Q: The target is an XRE family transcriptional regulator from an Acidobacteriota bacterium.

Target sequence: MDDTVRRLVALCGIFAESTGRSISTVSRYATGSGETIARLRRGHAITTRRAERALRFLSDNWPEPVEWPADIPRPAVAPDPADEPDLPVPALGDGRDALSVEPLSSN

Starting binder: QKINEKNLSPSSKKILKYTRKLERQGRQLLKDLKKNPGDADKAMALQILKNLFKRIMRWVKAIAGPKDKELIKRLKRKYKKYKKLIKAQ

Here is the predicted structure of the unmutated complex.
């Protein structure tokens, strides 16, 4: 398992346990899909860009009483918010979560 | 309440971008809460919005001048608006 993948899975697990949320919920907020962490556990890959966004989200929103794991590098100072992408969708506005091949999206 | 961007300084333009980002994030969090209701989900949404607002305000304090006073008030009102809407879920 890639070291970045191992780190993401571990961080999402700690975040979920600490905040009382499911892995699927944390996965959705951090990566845009509630299935991402499950797919990583099954050996699927993640792009560097998506992994960095997920790490940034976890660091920016890390539960204050919980220590960030010492063996996982924490992202440096957050970039200018105007230059960051928004949180990953699926919250698009006019459809349910796109679970299949035909996402119906509008503004 | 529309603001004409043609005559804005670089700091004012940036503050407007922060306000639009905060609005988009607020709308996304509200939509997500409607699909995934619960006290834990509400607390998470409030924390996410608060963290974004704090990062925005750090940058606003670094770049803002006296001309930006009304834009900063508008930004703060938008944060309070979405905070209130999320709490009401």
């Amino acid at each position: 398992m890639d070291d970045t993948v191992r780190r993401l899975v571990a961080l999402c697990g700690i975040f979920a346990e600490s905040t009382g949320r499911s892995i699927s919920t944390v996965s959705r907020y951090a990566t845009g899909s509630g299935e991402t962490i499950a797919r990583l556990r099954r050996g699927h890959a993640i792009t560097t860009r998506r992994a960095e966004r997920a790490l940034r989200f976890l660091s920016d929103n890390w539960p204050e009483p919980v220590e960030w794991p010492a063996d996982i590098p924490r992202p440096a100072v957050a970039p200018d918010p105007a230059d960051e992408p928004d949180l990953p969708v699926p919250a698009l506005g006019d459809g349910r979560d796109a679970l299949s091949v035909e996402p119906l999206s509008s503004n | 309440q529309k603001i004409n961007e043609k005559n804005l300084s670089p700091s004012s333009k940036k503050i407007l971008k922060y306000t639009r980002k905060l609005e988009r994030q607020g709308r996304q969090l509200l939509k997500d809460l409607k699909k995934n209701p619960g006290d834990a989900d509400k607390a998470m949404a409030l924390q996410i919005l608060k963290n974004l607002f704090k990062r925005i305000m750090r940058w606003v304090k670094a770049i803002a001048g006296p001309k930006d006073k009304e834009l900063i008030k508008r930004l703060k009102r938008k944060y309070k608006k979405y905070k209130k809407l999320i709490k009401a879920q």

A: Every structure and every effect on binding discussed here is predicted by computation, not measured.

Q: The first candidate carries K17I, in the binder's first helix. How does it fare?

A: It performs about as well as the starting design in silico. K17 only grazes the target's A82, whereas isoleucine rests against it. That added nonpolar contact brings no clear benefit, so the starting sequence remains the working design.

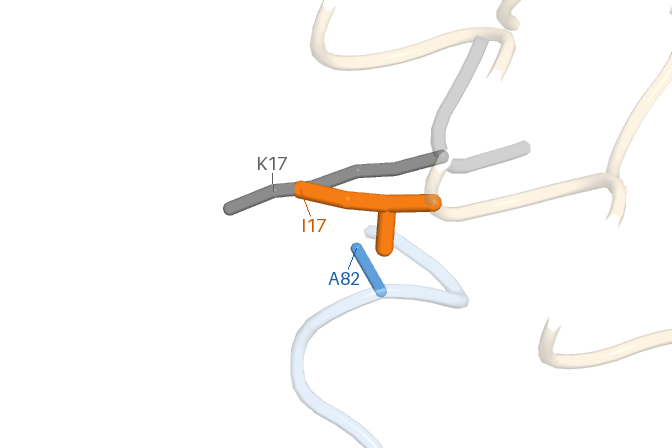
K17I beside target A82, with the old side chain in gray, the new one in orange and the target in blue. The close-ups each come from a single predicted structure, whose polar contacts are dashed; the text counts only contacts that most of the models share.

Q: What about K14L, a turn earlier in that helix?

A: The result is essentially unchanged, and lysine stays. K14 forms a salt bridge with the target's D80, which leucine hardly reaches. Binder residues K21 and R55 gain packing against target E84, so the bridge may be dispensable or its loss offset.

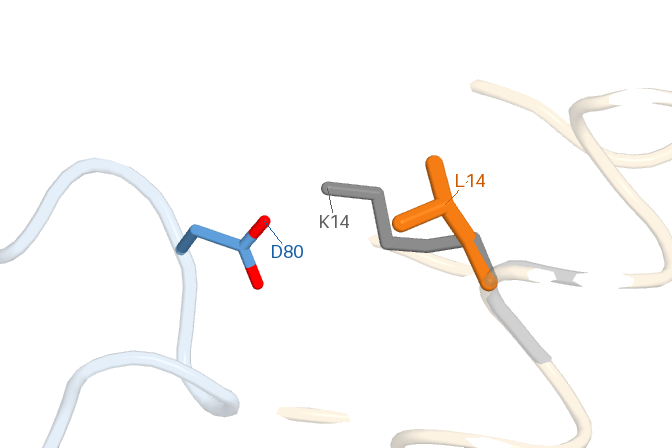
K14L near target D80, with the old binder overlaid on the new pose.

Q: And K21F, also in the first helix?

A: It underperforms the working design in silico and is dropped. K21 lies against the target's P81, hydrogen-bonds to the backbone of E84 and P85, and pairs with D86. The variant has no reliable pose, but phenylalanine can supply neither the charge nor the hydrogen bonds, which probably matters along this acidic loop.

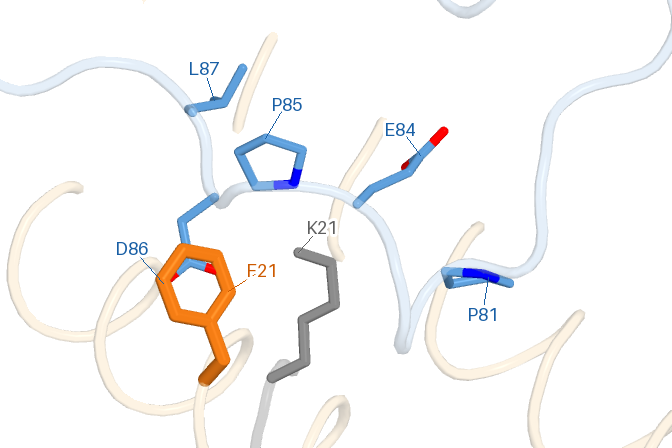
K21F overlaid on the earlier pose, with target P81, E84, P85, D86 and L87.

Q: What does I48S do in the second helix?

A: This candidate underperforms by a wide margin. I48 sits against a hydrophobic patch formed by the target's Y29, F57 and L87. Serine yields no dependable model of the complex; it is presumably too small and polar to cover that surface.

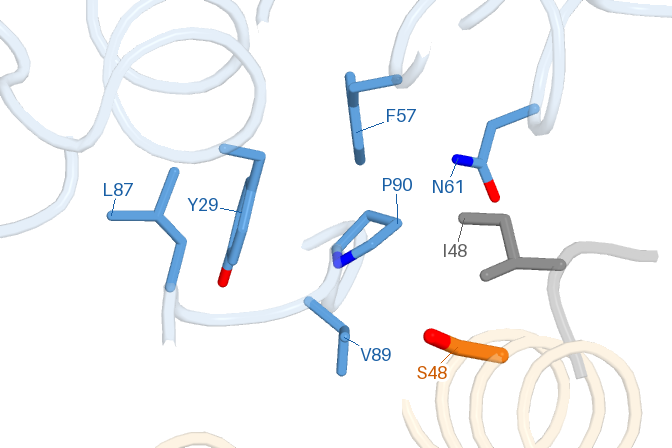
I48S among target residues including Y29, F57 and L87.

Q: How about M44D, a turn earlier?

A: It underperforms severely in silico. M44 nestles among the target's F15, R21, Y29 and F57, and with aspartate the binder cannot be placed with confidence. A short, charged side chain likely pays heavily for shedding water in this largely aromatic pocket, even with an arginine nearby.

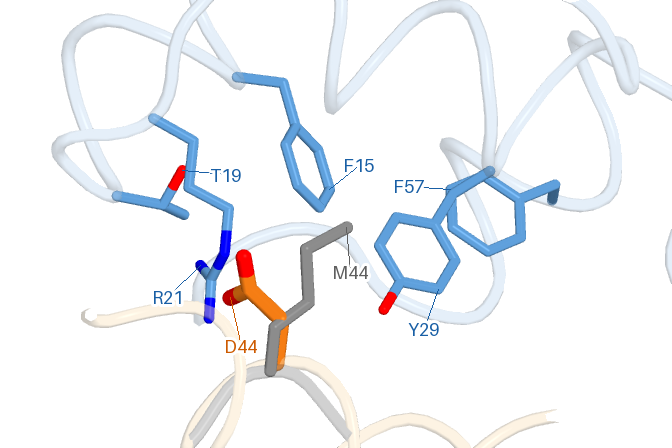
M44D overlaid on the earlier pose, with target F15, T19, R21, Y29 and F57.

Q: Back in the first helix, what happens with D32Y?

A: The working design far outperforms it. D32 makes a salt bridge to the target's R28, and both touches and hydrogen-bonds to its Y29. No trustworthy pose emerges for tyrosine, so the lost charge and the added bulk are both possible causes.

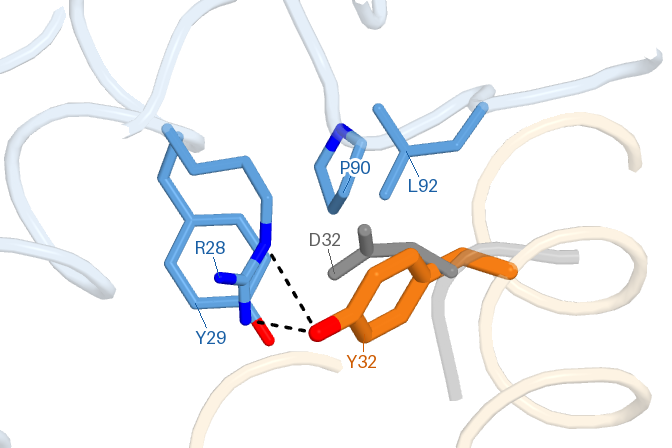
D32Y with target R28, Y29, P90 and L92.

Q: What if position 14 takes an aromatic residue, as in K14Y?

A: That mutation underperforms heavily and leaves the pose uncertain. Tyrosine cannot keep the salt bridge to target D80, but neither can leucine, which is tolerated. The trouble may therefore lie in the ring's size or shape.

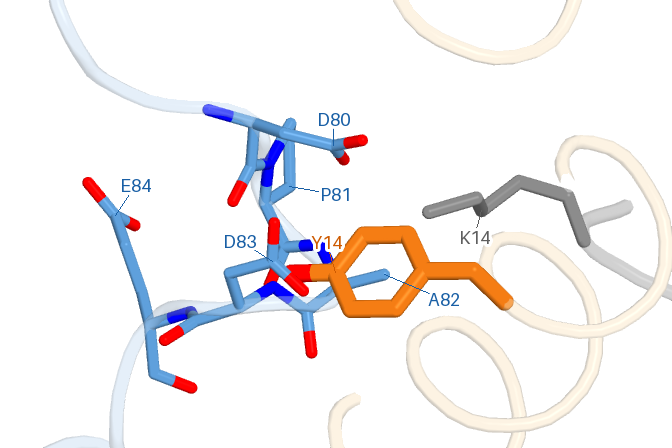
K14Y overlaid on the earlier pose, beside target residues D80 through E84.

Q: How does K31R, late in the first helix, compare?

A: It comes out about level and is not kept. K31 just brushes the target's A91 and L92, and arginine finds no consistent partner. Exchanging positive residues at the edge of the interface seems to matter little.

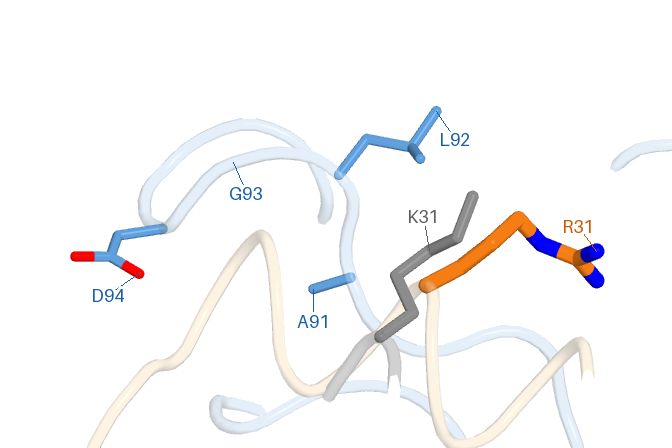
K31R near target A91, L92, G93 and D94.

Q: And W59R, in the second helix?

A: In silico, it greatly underperforms. W59 lies along the target's P79, D80 and P81, and prolines often stack well on aromatic rings. Arginine might seem a partner for that aspartate, yet it gives no convincing pose, suggesting that this stretch needs the broad ring more than another charge.

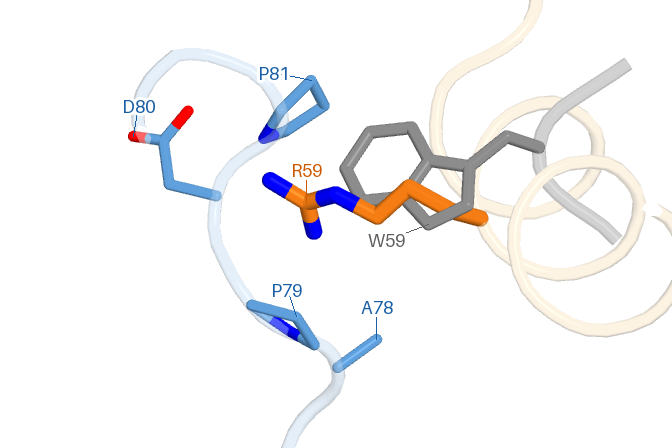
W59R beside target A78, P79, D80 and P81.

Q: What comes of D41N, near the start of that helix?

A: It roughly ties with the working design, which is still the original sequence. D41 only skims the target's T25, while asparagine hydrogen-bonds to target R28 and, through its backbone, to Y29. Such polar contacts may simply replace bonds to water.

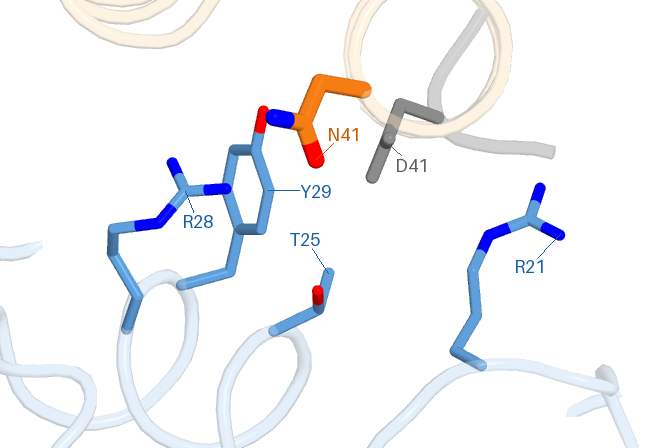
D41N with target R21, T25, R28 and Y29.

Q: What about its neighbor, with A40G?

A: This candidate outperforms in silico and becomes the working design. The backbone of A40 hydrogen-bonds to the target's R21, whereas glycine in this model has only glancing contact with target R28. These contacts do not explain the gain. Removing the methyl group might give the start of the helix room to settle.

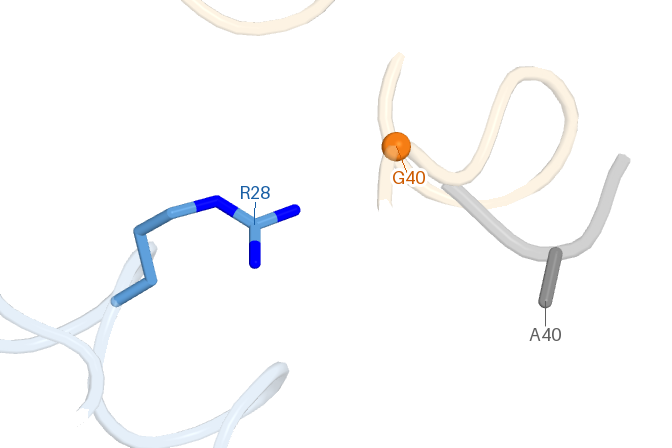
A40G near target R28, with the old binder overlaid on the new pose.

Q: With G40 in place, how does the adjacent mutation D39E do?

A: There is no appreciable change, so aspartate stays. D39 hydrogen-bonds to the target's T25 and holds its R28 through a salt bridge and a backbone hydrogen bond. The longer glutamate retains only the backbone bond, hinting that the side-chain interactions contribute little.

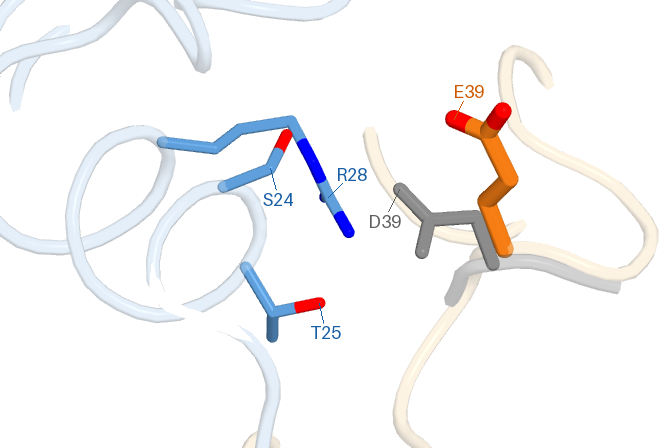
D39E with target S24, T25 and R28.

Q: Farther along the second helix, what does Q47Y do?

A: It outperforms the working design and is carried forward with A40G. Q47 has no stable contact with the target. Tyrosine leans on the target's N61 and hydrogen-bonds to the backbone of N61 and W62. A rigid ring with a polar tip appears to suit this site, bringing an idle position into the interface.

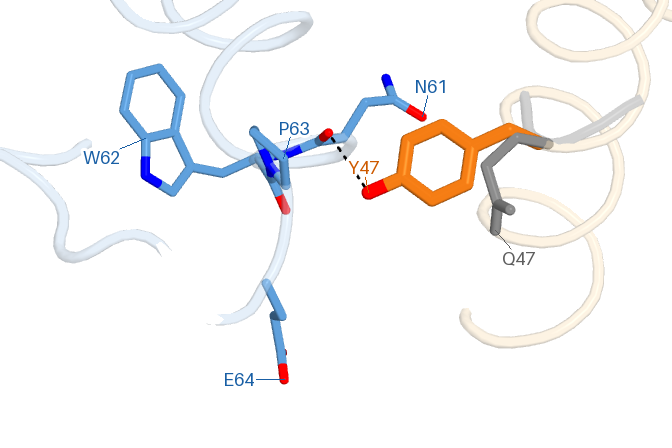
Q47Y beside target N61, W62, P63 and E64.

Q: What happens when position 40 changes again, with G40I?

A: It underperforms in silico, so glycine stays. G40 has no lasting contact in the working design, while isoleucine presses on target Y29. Around it, binder M44 trades target F15 for T25, and binder D32 and N36 lose their packing against target Y29 and R28, respectively. Bulk here seems to disturb the neighbors, which also fits glycine's advantage over alanine.

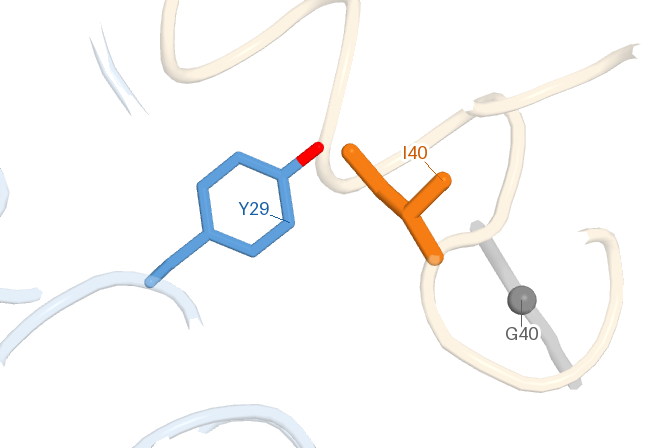
G40I near target Y29, with the old binder overlaid on the new pose.

Q: How does Q25A, in the first helix, fare?

A: The candidate outperforms the working design, and Q25A joins A40G and Q47Y. Q25 touches the target's D86 and L87 and hydrogen-bonds to the L87 backbone; alanine keeps only the packing against L87. Binder K21 now rests on target E84 and binder Q28 bonds to the backbone of target V89, though binder L29 and D32 stop packing against target Y29. The smaller side chain may let the target's loop lie more comfortably along the helix.

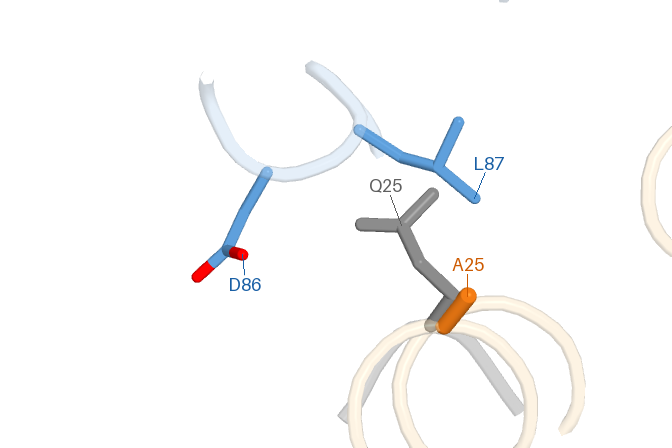
Q25A with target D86 and L87.

Q: What is the effect of M44W in the second helix?

A: It underperforms sharply. Tryptophan meets the same target residues as methionine, F15, R21, Y29 and F57, but the binder shifts. Its L29 and D32 gain packing on target Y29, while its K14 loses packing on target D80, and its A25 and Q28 lose their hold on target L87. The large ring probably fits only at the expense of the remaining interface.

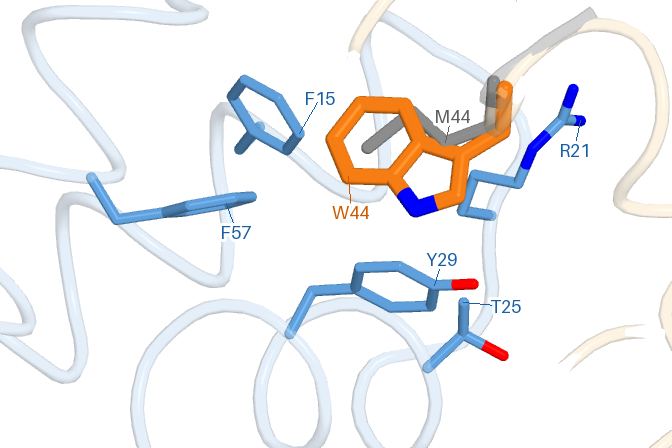
M44W among target F15, R21, T25, Y29 and F57.

Q: How does D41N do in the current working design?

A: Once more it is about even, and it is not adopted. Here D41 has a salt bridge to target R28, which asparagine exchanges for a backbone hydrogen bond to target Y29. Binder Q28 and D32 gain packing against target V89 and R28, respectively, as binder K14 loses its packing against target D80. The changes may cancel out.

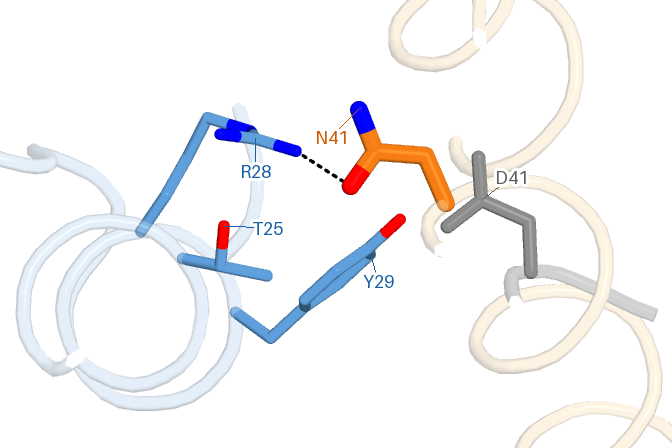
D41N with target T25, R28 and Y29.

Q: And R24K, in the first helix?

A: The two designs are on a par in silico, and arginine remains. Lysine preserves the salt bridge to the target's D86 and also lies against that residue. Either positive side chain appears to serve.

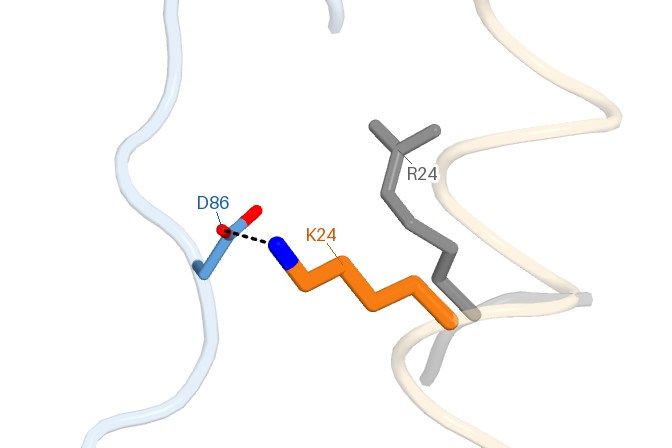
R24K beside target D86.

Q: What about I48M, in the second helix?

A: It underperforms by a large margin and is discarded. Methionine still reaches the target's Y29, F57 and L87, but binder K17 loses its packing on target A82, and binder Q28 and D32 lose contacts with target V89. Taken with the serine result, this suggests that the site needs isoleucine's compact, branched shape as well as its hydrophobicity.

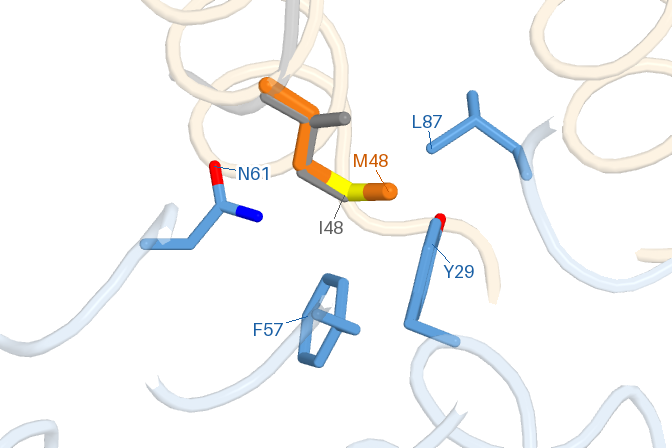
I48M among target Y29, F57, N61 and L87.

Q: Which design is best overall?

A: The one combining Q25A, A40G and Q47Y, which far outperforms the starting binder in silico and has a confidently predicted interface.

Its sequence is: QKINEKNLSPSSKKILKYTRKLERAGRQLLKDLKKNPGDGDKAMALYILKNLFKRIMRWVKAIAGPKDKELIKRLKRKYKKYKKLIKAQ

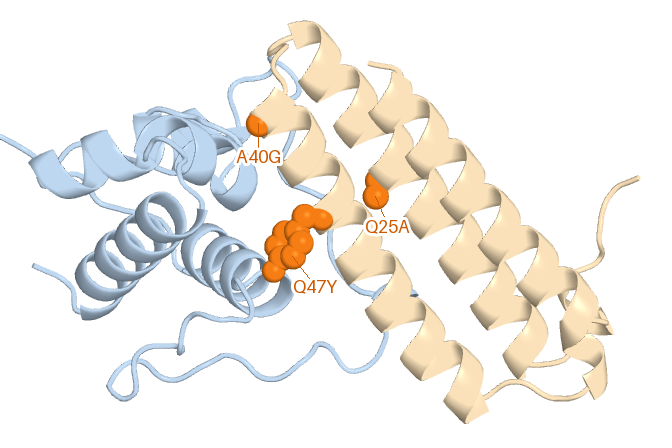
The whole final complex, with the target in pale blue, the binder in pale orange and the side chains that differ from the start as orange spheres.

Q: What does this target want from a binder?

A: The predictions favor a closely fitted hydrophobic center, with binder M44 and I48 against the target's Y29 and F57, flanked by its F15 and L87. Both the polar and the hydrophobic replacements tried there do far worse.

Along the target's acidic, proline-rich loop, they favor aromatic and positive side chains: binder W59 against target P79 to P81, binder K21 reaching the loop's backbone and D86, and arginine or lysine at position 24. Binder Y18 and R55 also contact this loop, though no mutation tests them. Beside target R28 and Y29, aspartate at binder position 32 is much preferred to tyrosine.

The predicted gains come from small residues at binder positions 25 and 40, and from a tyrosine at 47 that reaches the backbone of target N61 and W62. The models argue against bulk at 40 or 44, aromatic rings at 14 or 21, and arginine at 59, while conservative swaps at 31, 39 and 41 make little difference.